Scientist: A tryptophan near the target's C terminus marks this site, among helices rich in tyrosines and acidic side chains. The target is a tetratricopeptide repeat protein from Providencia, possibly just one domain, and the binder is a 74-residue minibinder.

Target: MAQFYLAEMYFEGKGVSKNYSRAIEWYIKSANQGYADAQLELGYLYYYGDVIKQDKDKASELFKKACLNGIEDYDELCAEWR

Starting binder: KRERRIIIIIILLRYIRHALASGAKNLILEVDLGDDDDDETVTIPINFDELREGNDEEEIFKYLVRLLIAIILP

Backbone model:
Amino acid sequence: MAQFYLAEMYFEGKGVSKNYSRAIEWYIKSANQGYADAQLELGYLYYYGDVIKQDKDKASELFKKACLNGIEDYDELCAEWR
Amino acid sequence: KRERRIIIIIILLRYIRHALASGAKNLILEVDLGDDDDDETVTIPINFDELREGNDEEEIFKYLVRLLIAIILP
């Protein structure tokens, strides 16, 4: 959770200068610990490829992981994946 | 095909969440549901001002999740 908050701080420039590289580092760390919101956000980054090299297969994998770990408000959608 | 549509909904929900949080009055989604063998597009107009009458943002978002499932994953 704290790592996800740090990622958002750097991505949006909340209390620090924007730093997309550091935001991505913290998103990755948080996602690797199974935090669903981080997995979802990292999935979006891979899908669009604006800040990281686009990898839609990786995005799909991350979206599935986020569903498995429980994304707030996405339960009904994630159930369709099963 | 079904998995592709689920991913499409995930992408649209990010768009909806951002629009809703920014105070947008409406949003029109143009969605390509077609695959390699088929072209299918659907237009989904969303009137946020109307939905905000009596509903908070979380209620609106959950309604739109169900709406997209019904339209895109019939």

Colleague: That is the target's Trp81. The binder's first helix lies against it and the target's Tyr44 and Phe63, while its third helix faces the target's Asp73, Glu76 and Glu80. Every structure and outcome here is computed, and none is confirmed by experiment.

Scientist: Can a binder variant with Ile11Lys, Phe61Tyr and Ile69Leu out-bind the start?

Colleague: No, it is predicted to fall far short, with no reliable pose. Ile11 rests on the target's Tyr44, Tyr47 and Phe63, where a charge is probably unwelcome.

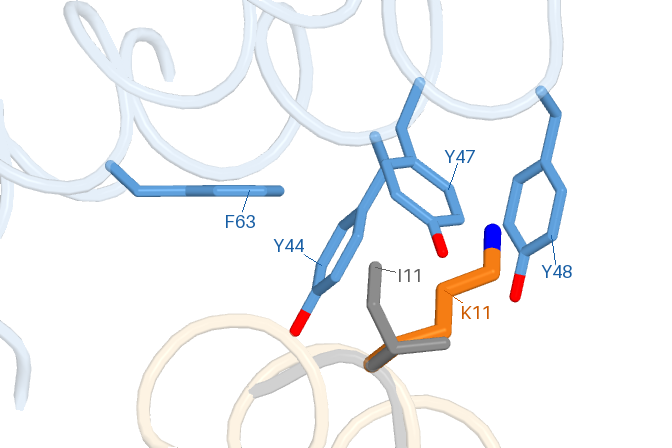
Ile11Lys laid onto the earlier pose by target Tyr44, Tyr47 and Phe63, with old side chains gray, new ones orange and target residues blue. Throughout, dashed lines are the polar contacts of just the one model drawn; the text counts only contacts that most of the models share.

Scientist: Which way do Ile10Phe, Arg14His and Ile69Lys shift affinity?

Colleague: Upward, in the prediction. Phe10 reaches further than isoleucine, adding the target's Leu40, Cys67, Tyr74 and Leu77. His14 gains a hydrogen bond to target Tyr48, and Lys69 a salt bridge to target Glu80. Any of these may help, and all enter the working design.

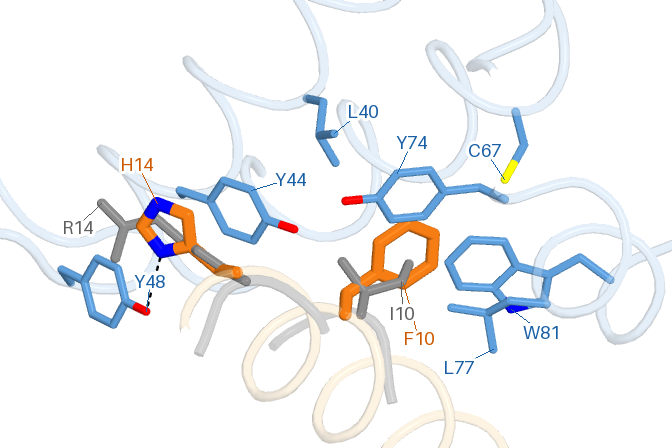
Ile10Phe and Arg14His with target Leu40, Tyr44, Tyr48 and Trp81.

Scientist: Do Ile7Leu, Phe61Tyr and Lys62Tyr sacrifice binding strength?

Colleague: Yes, predicted strength drops. Leu7 loses the target's Tyr47 and Trp81, Tyr61 loses its Tyr74, and Tyr62 gives up a salt bridge to its Asp73.

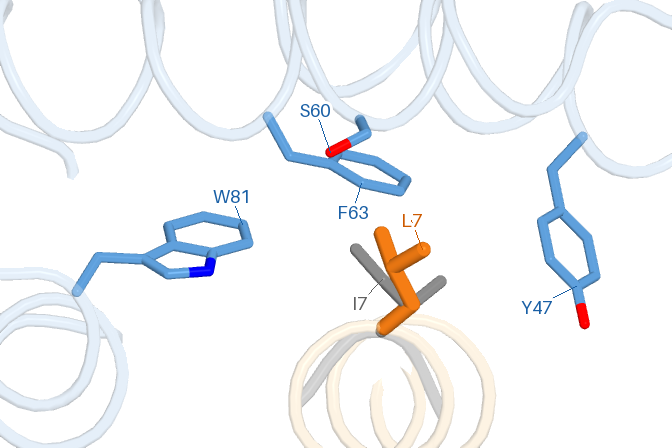
Ile7Leu with target Tyr47, Phe63 and Trp81.

Scientist: Would Ile7Phe, Ile9Phe and Val65Asp disrupt binding?

Colleague: Yes, severely: the model finds no dependable pose. The rings may crowd snug isoleucine sites, and Asp65 would bring negative charge near the target's Asp73 and Glu76.

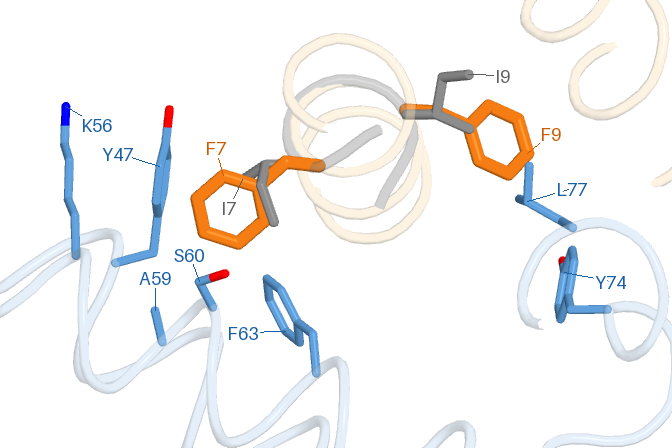
Ile7Phe and Ile9Phe with target Tyr47, Phe63 and Leu77.

Scientist: Can Ile11Thr, Lys62Tyr and Val65Trp beat the working design?

Colleague: No, they are predicted to fall short. Thr11 and Trp65 add hydrogen bonds to the target's Tyr48 and Glu76, but binder positions 62 and 66 lose their salt bridges, which may matter more.

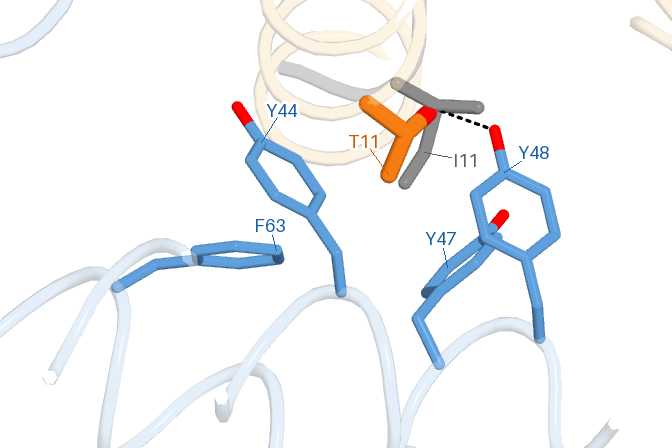
Ile11Thr with target Tyr44, Tyr47 and Tyr48.

Scientist: Where do Leu13Lys, Tyr15His, Phe61His and Lys69Tyr take affinity?

Colleague: Downward, the model says. Lys13 gains a hydrogen bond to the target's Asp73 backbone, but His61 slips off the target. Tyr69 keeps a hydrogen bond to target Glu80 without lysine's charge pairing.

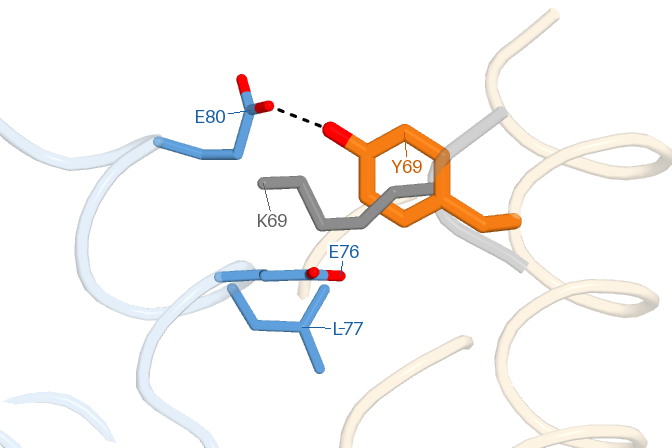
Lys69Tyr with target Glu76, Leu77 and Glu80.

Scientist: Do Ile9Leu, Phe10Met and Glu58His cost binding strength?

Colleague: Yes, predicted strength falls, although His58 replaces a repulsion with a hydrogen bond to target Asp73. Leu9 still meets the target's Leu77, but Met10 loses its Leu40, Cys67 and Trp81, so a flexible chain may fill this pocket less well than phenylalanine.

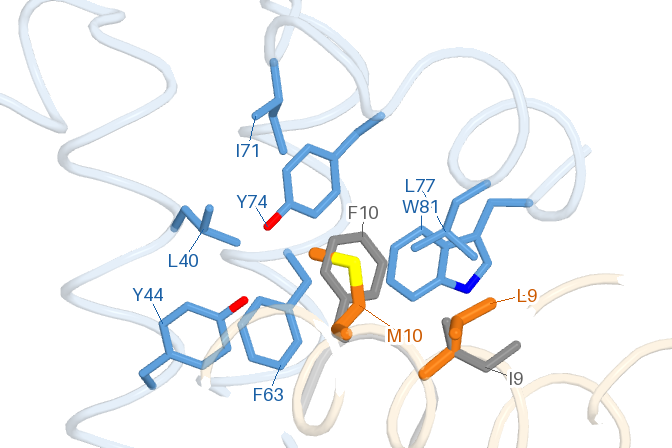
Phe10Met and Ile9Leu with target Leu40, Leu77 and Trp81.

Scientist: Would Leu13Tyr, Phe61Asn and Lys69His disturb binding?

Colleague: Yes, it is expected to weaken. Tyr13 adds a hydrogen bond to target Asp73, but little Asn61 cannot replace a ring against target Tyr74, and His69 forfeits the salt bridge to target Glu80.

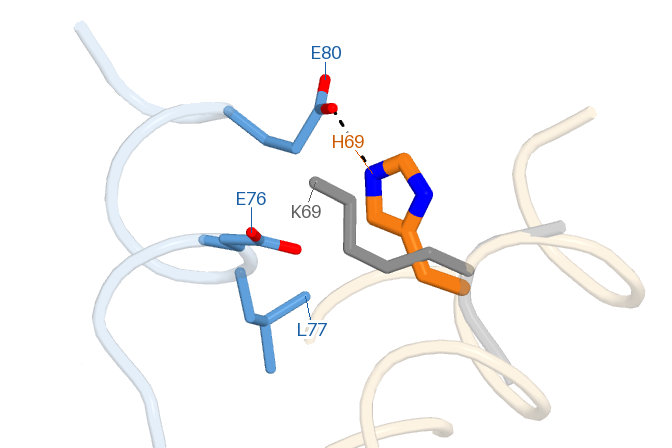
Lys69His with target Glu76, Leu77 and Glu80.

Scientist: Can Glu3Trp, Ile6Gly and Tyr15Leu out-bind the working design?

Colleague: No, the prediction is far poorer and the pose uncertain. Glu3 pairs with the target's Lys64, and Ile6 covers its Leu77 and Trp81. Tryptophan removes the charge, while glycine removes the cover and may loosen the helix.

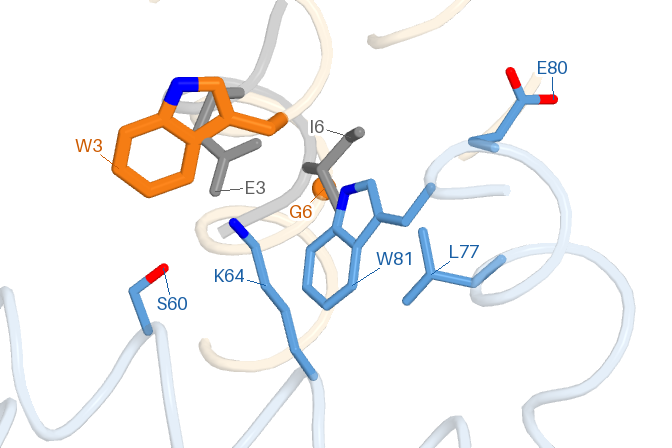
Glu3Trp and Ile6Gly with target Lys64, Leu77 and Trp81.

Scientist: Which way do Ile7Pro, Ile11Met and Val65Gln move affinity?

Colleague: Neither way; predicted affinity is about level, so the working design stays. Pro7 loses the target's Trp81 and Met11 its Phe63, perhaps offset by Gln65, which hydrogen-bonds to the target backbone where valine only grazes the surface.

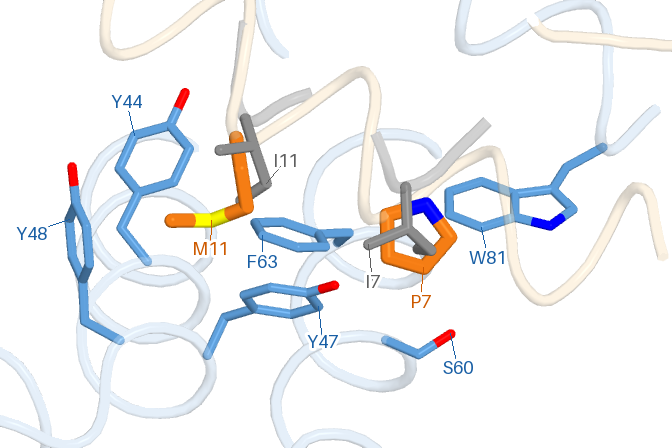
Ile11Met and Ile7Pro with target Tyr47, Phe63 and Trp81.

Scientist: Do Ile7Val, Phe10Arg, Phe61Met and Lys69Ala sacrifice strength?

Colleague: Yes, heavily in the prediction, with no trustworthy pose. Arg10 would push a charge into the hydrophobic pocket around target Phe63, a plausible cause, though the mutations cannot be separated.

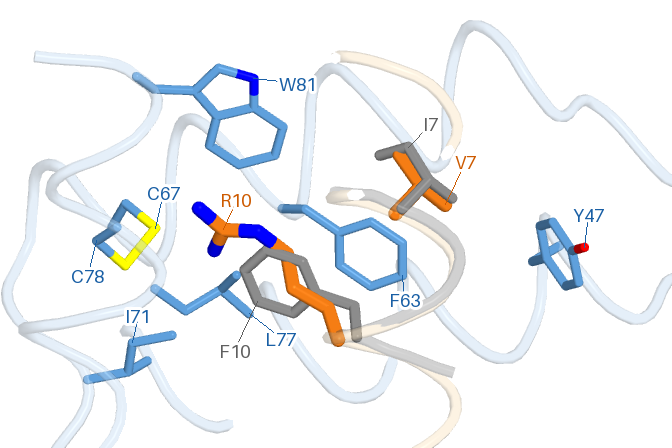
Phe10Arg and Ile7Val laid onto the earlier pose by target Phe63, Leu77 and Trp81.

Scientist: Would Ile9Pro, Glu58Ser and Phe61Met disrupt binding?

Colleague: Yes, modelled binding weakens. Ser58 hydrogen-bonds to the target's Asp73, but Met61 loses its Tyr74. Proline may also distort the first helix, as neighbouring Ile6 and Ile7 shed contacts.

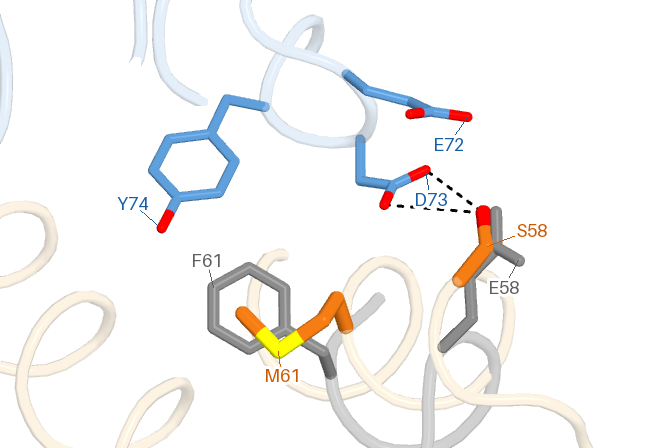
Phe61Met and Glu58Ser with target Asp73 and Tyr74.

Scientist: Can Lys1Ser, Glu3Asp, Thr41Ile and Val65Met outdo the working design?

Colleague: Yes, they are predicted to, and all carry forward. Met65 reaches further than valine, settling against the target's Tyr74, Glu76 and Leu77. Asp3 keeps the salt bridge to target Lys64 and switches its hydrogen bond from target Ser60 to Trp81. Binder positions 1 and 41 make no lasting contact.

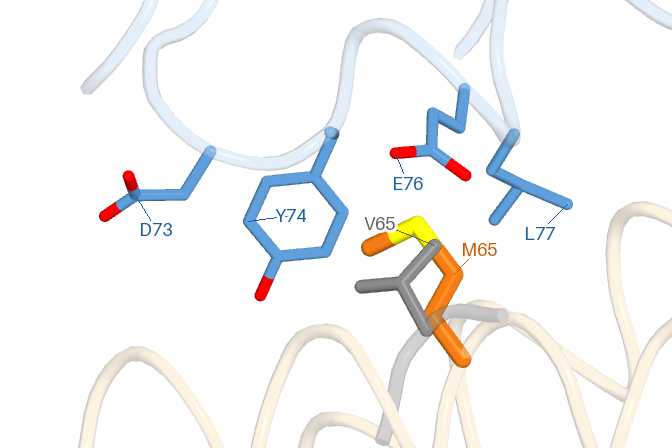
Val65Met with target Tyr74, Glu76 and Leu77.

Scientist: How do Phe10Tyr, Phe61Leu and Met65Ile shift affinity?

Colleague: Predicted affinity drops. Tyr10 hydrogen-bonds to the target's Trp81 but loses its Cys67, and a hydroxyl may be costly to bury there. Leu61 also loses target Tyr74, and Ile65 target Glu76.

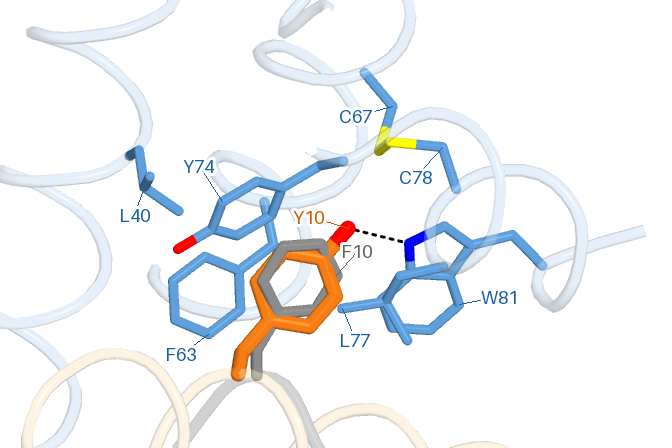
Phe10Tyr with target Phe63, Cys67 and Trp81.

Scientist: Do Phe61Tyr, Lys62Ala, Lys69Glu and Leu73Phe give up strength?

Colleague: Yes, a great deal, the model says. Glu69 puts negative charge beside the target's Glu76 and Glu80, probably turning attraction into repulsion. Ala62 and Phe73 also lose touch with the target.

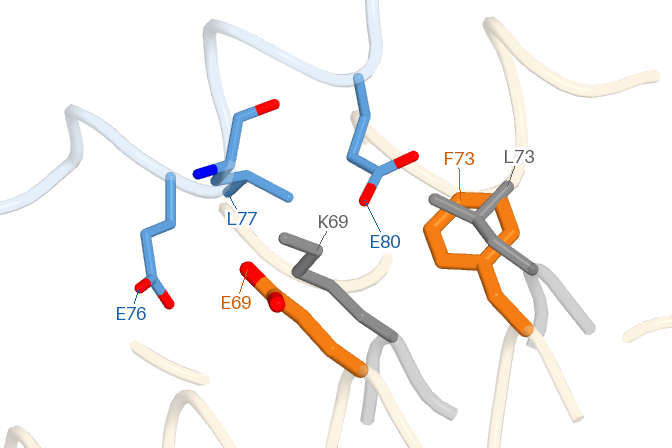
Lys69Glu and Leu73Phe with target Glu76 and Glu80.

Scientist: Would Ile6Leu, Ile11Met and Leu13Pro disrupt binding?

Colleague: Yes, badly, with no credible predicted pose. Met11 appears in the earlier tie, so suspicion falls more on Leu6, or on Pro13 kinking the helix where leucine meets target Tyr74.

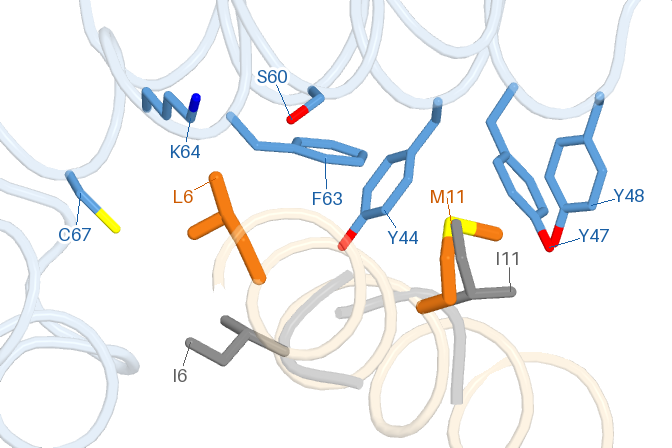
Ile11Met and Ile6Leu with target Tyr44, Tyr47 and Phe63.

Scientist: Can Ile6Val, Phe61Tyr and Lys69Ser out-bind the working design?

Colleague: No, they are expected to fall short. Val6 keeps isoleucine's partners and Tyr61 hydrogen-bonds to target Tyr74, but short, neutral Ser69 abandons the target's Glu76 and Glu80.

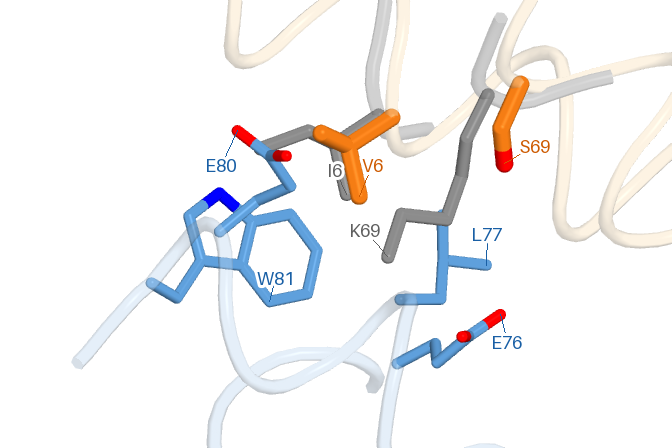
Ile6Val and Lys69Ser with target Glu76, Glu80 and Trp81.

Scientist: Which way do Ile7Val, Glu58Lys and Leu73Arg shift affinity?

Colleague: Upward, by prediction, and all join the working design. Lys58 turns a repulsion into salt bridges with the target's Glu72 and Asp73, the likeliest source of the gain. Val7 keeps isoleucine's contacts, while Arg73 leaves target Glu80 and the binder's Pro74 moves against it.

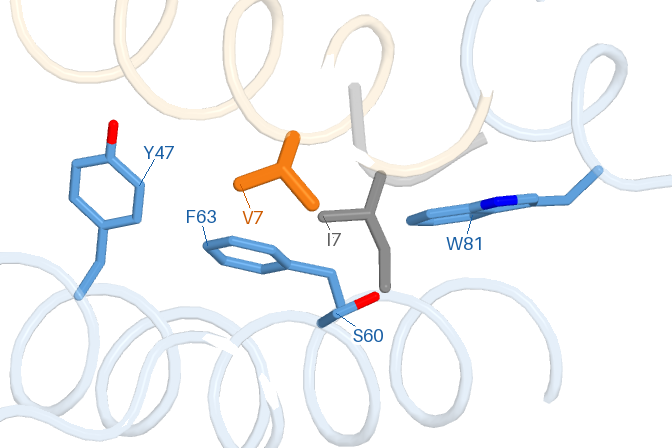
Ile7Val with target Tyr47, Phe63 and Trp81.

Scientist: Do Asp3Glu, Ile6Arg and Gly54Asp sacrifice strength?

Colleague: Yes, the predicted loss is large. Arg6 gives up the target's Leu77 and Glu80, suggesting a poor match for isoleucine's nonpolar seat. Glu3 loses the links to target Lys64 and Trp81, and Asp54 makes no steady contact.

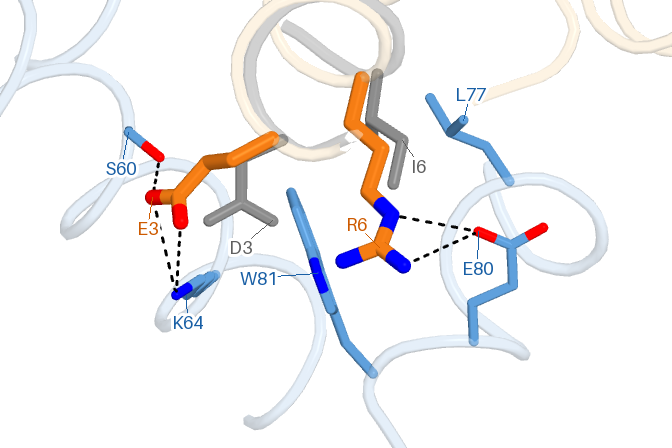
Ile6Arg and Asp3Glu with target Lys64, Leu77 and Trp81.

Scientist: Which design comes out best, and what does this target want?

Colleague: The working design that adds Val7, Lys58 and Arg73, predicted to bind far better than the start.

Final binder: SRDRRIVIIFILLHYIRHALASGAKNLILEVDLGDDDDDEIVTIPINFDELREGNDEKEIFKYLMRLLKAIIRP

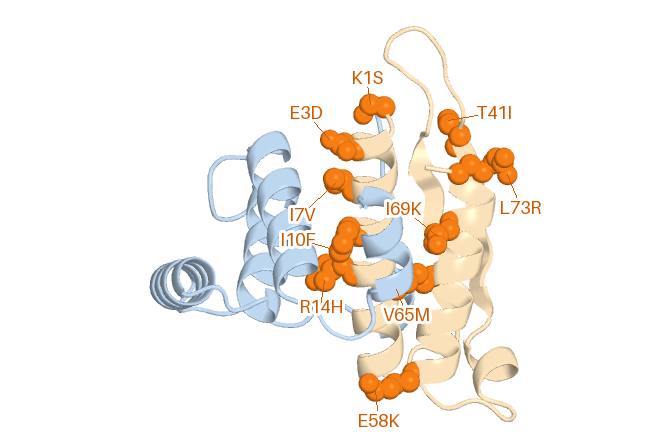
The final complex, with target pale blue, binder pale orange and side chains that differ from the start as orange spheres.

Colleague: Mutations always come in groups, so individual credit is inferred. The predictions favor a hydrophobic first helix, with Phe10 in the pocket formed by the target's Leu40, Phe63, Leu77 and Trp81, flanked by isoleucine at binder positions 6, 9 and 11 and valine or isoleucine at 7. At the edges, the binder's Asp3 pairs with target Lys64, and its His14 hydrogen-bonds to target Tyr48.

On the third helix, they favor Phe61 and Met65 against target Tyr74, with positive side chains at binder positions 58, 66 and 69 facing the target's Glu72, Asp73, Glu76 and Glu80. They disfavor charges on the hydrophobic face, acids opposite that acidic rim, glycine or proline in the middle of the first helix, and trading packing or salt bridges for extra hydrogen bonds.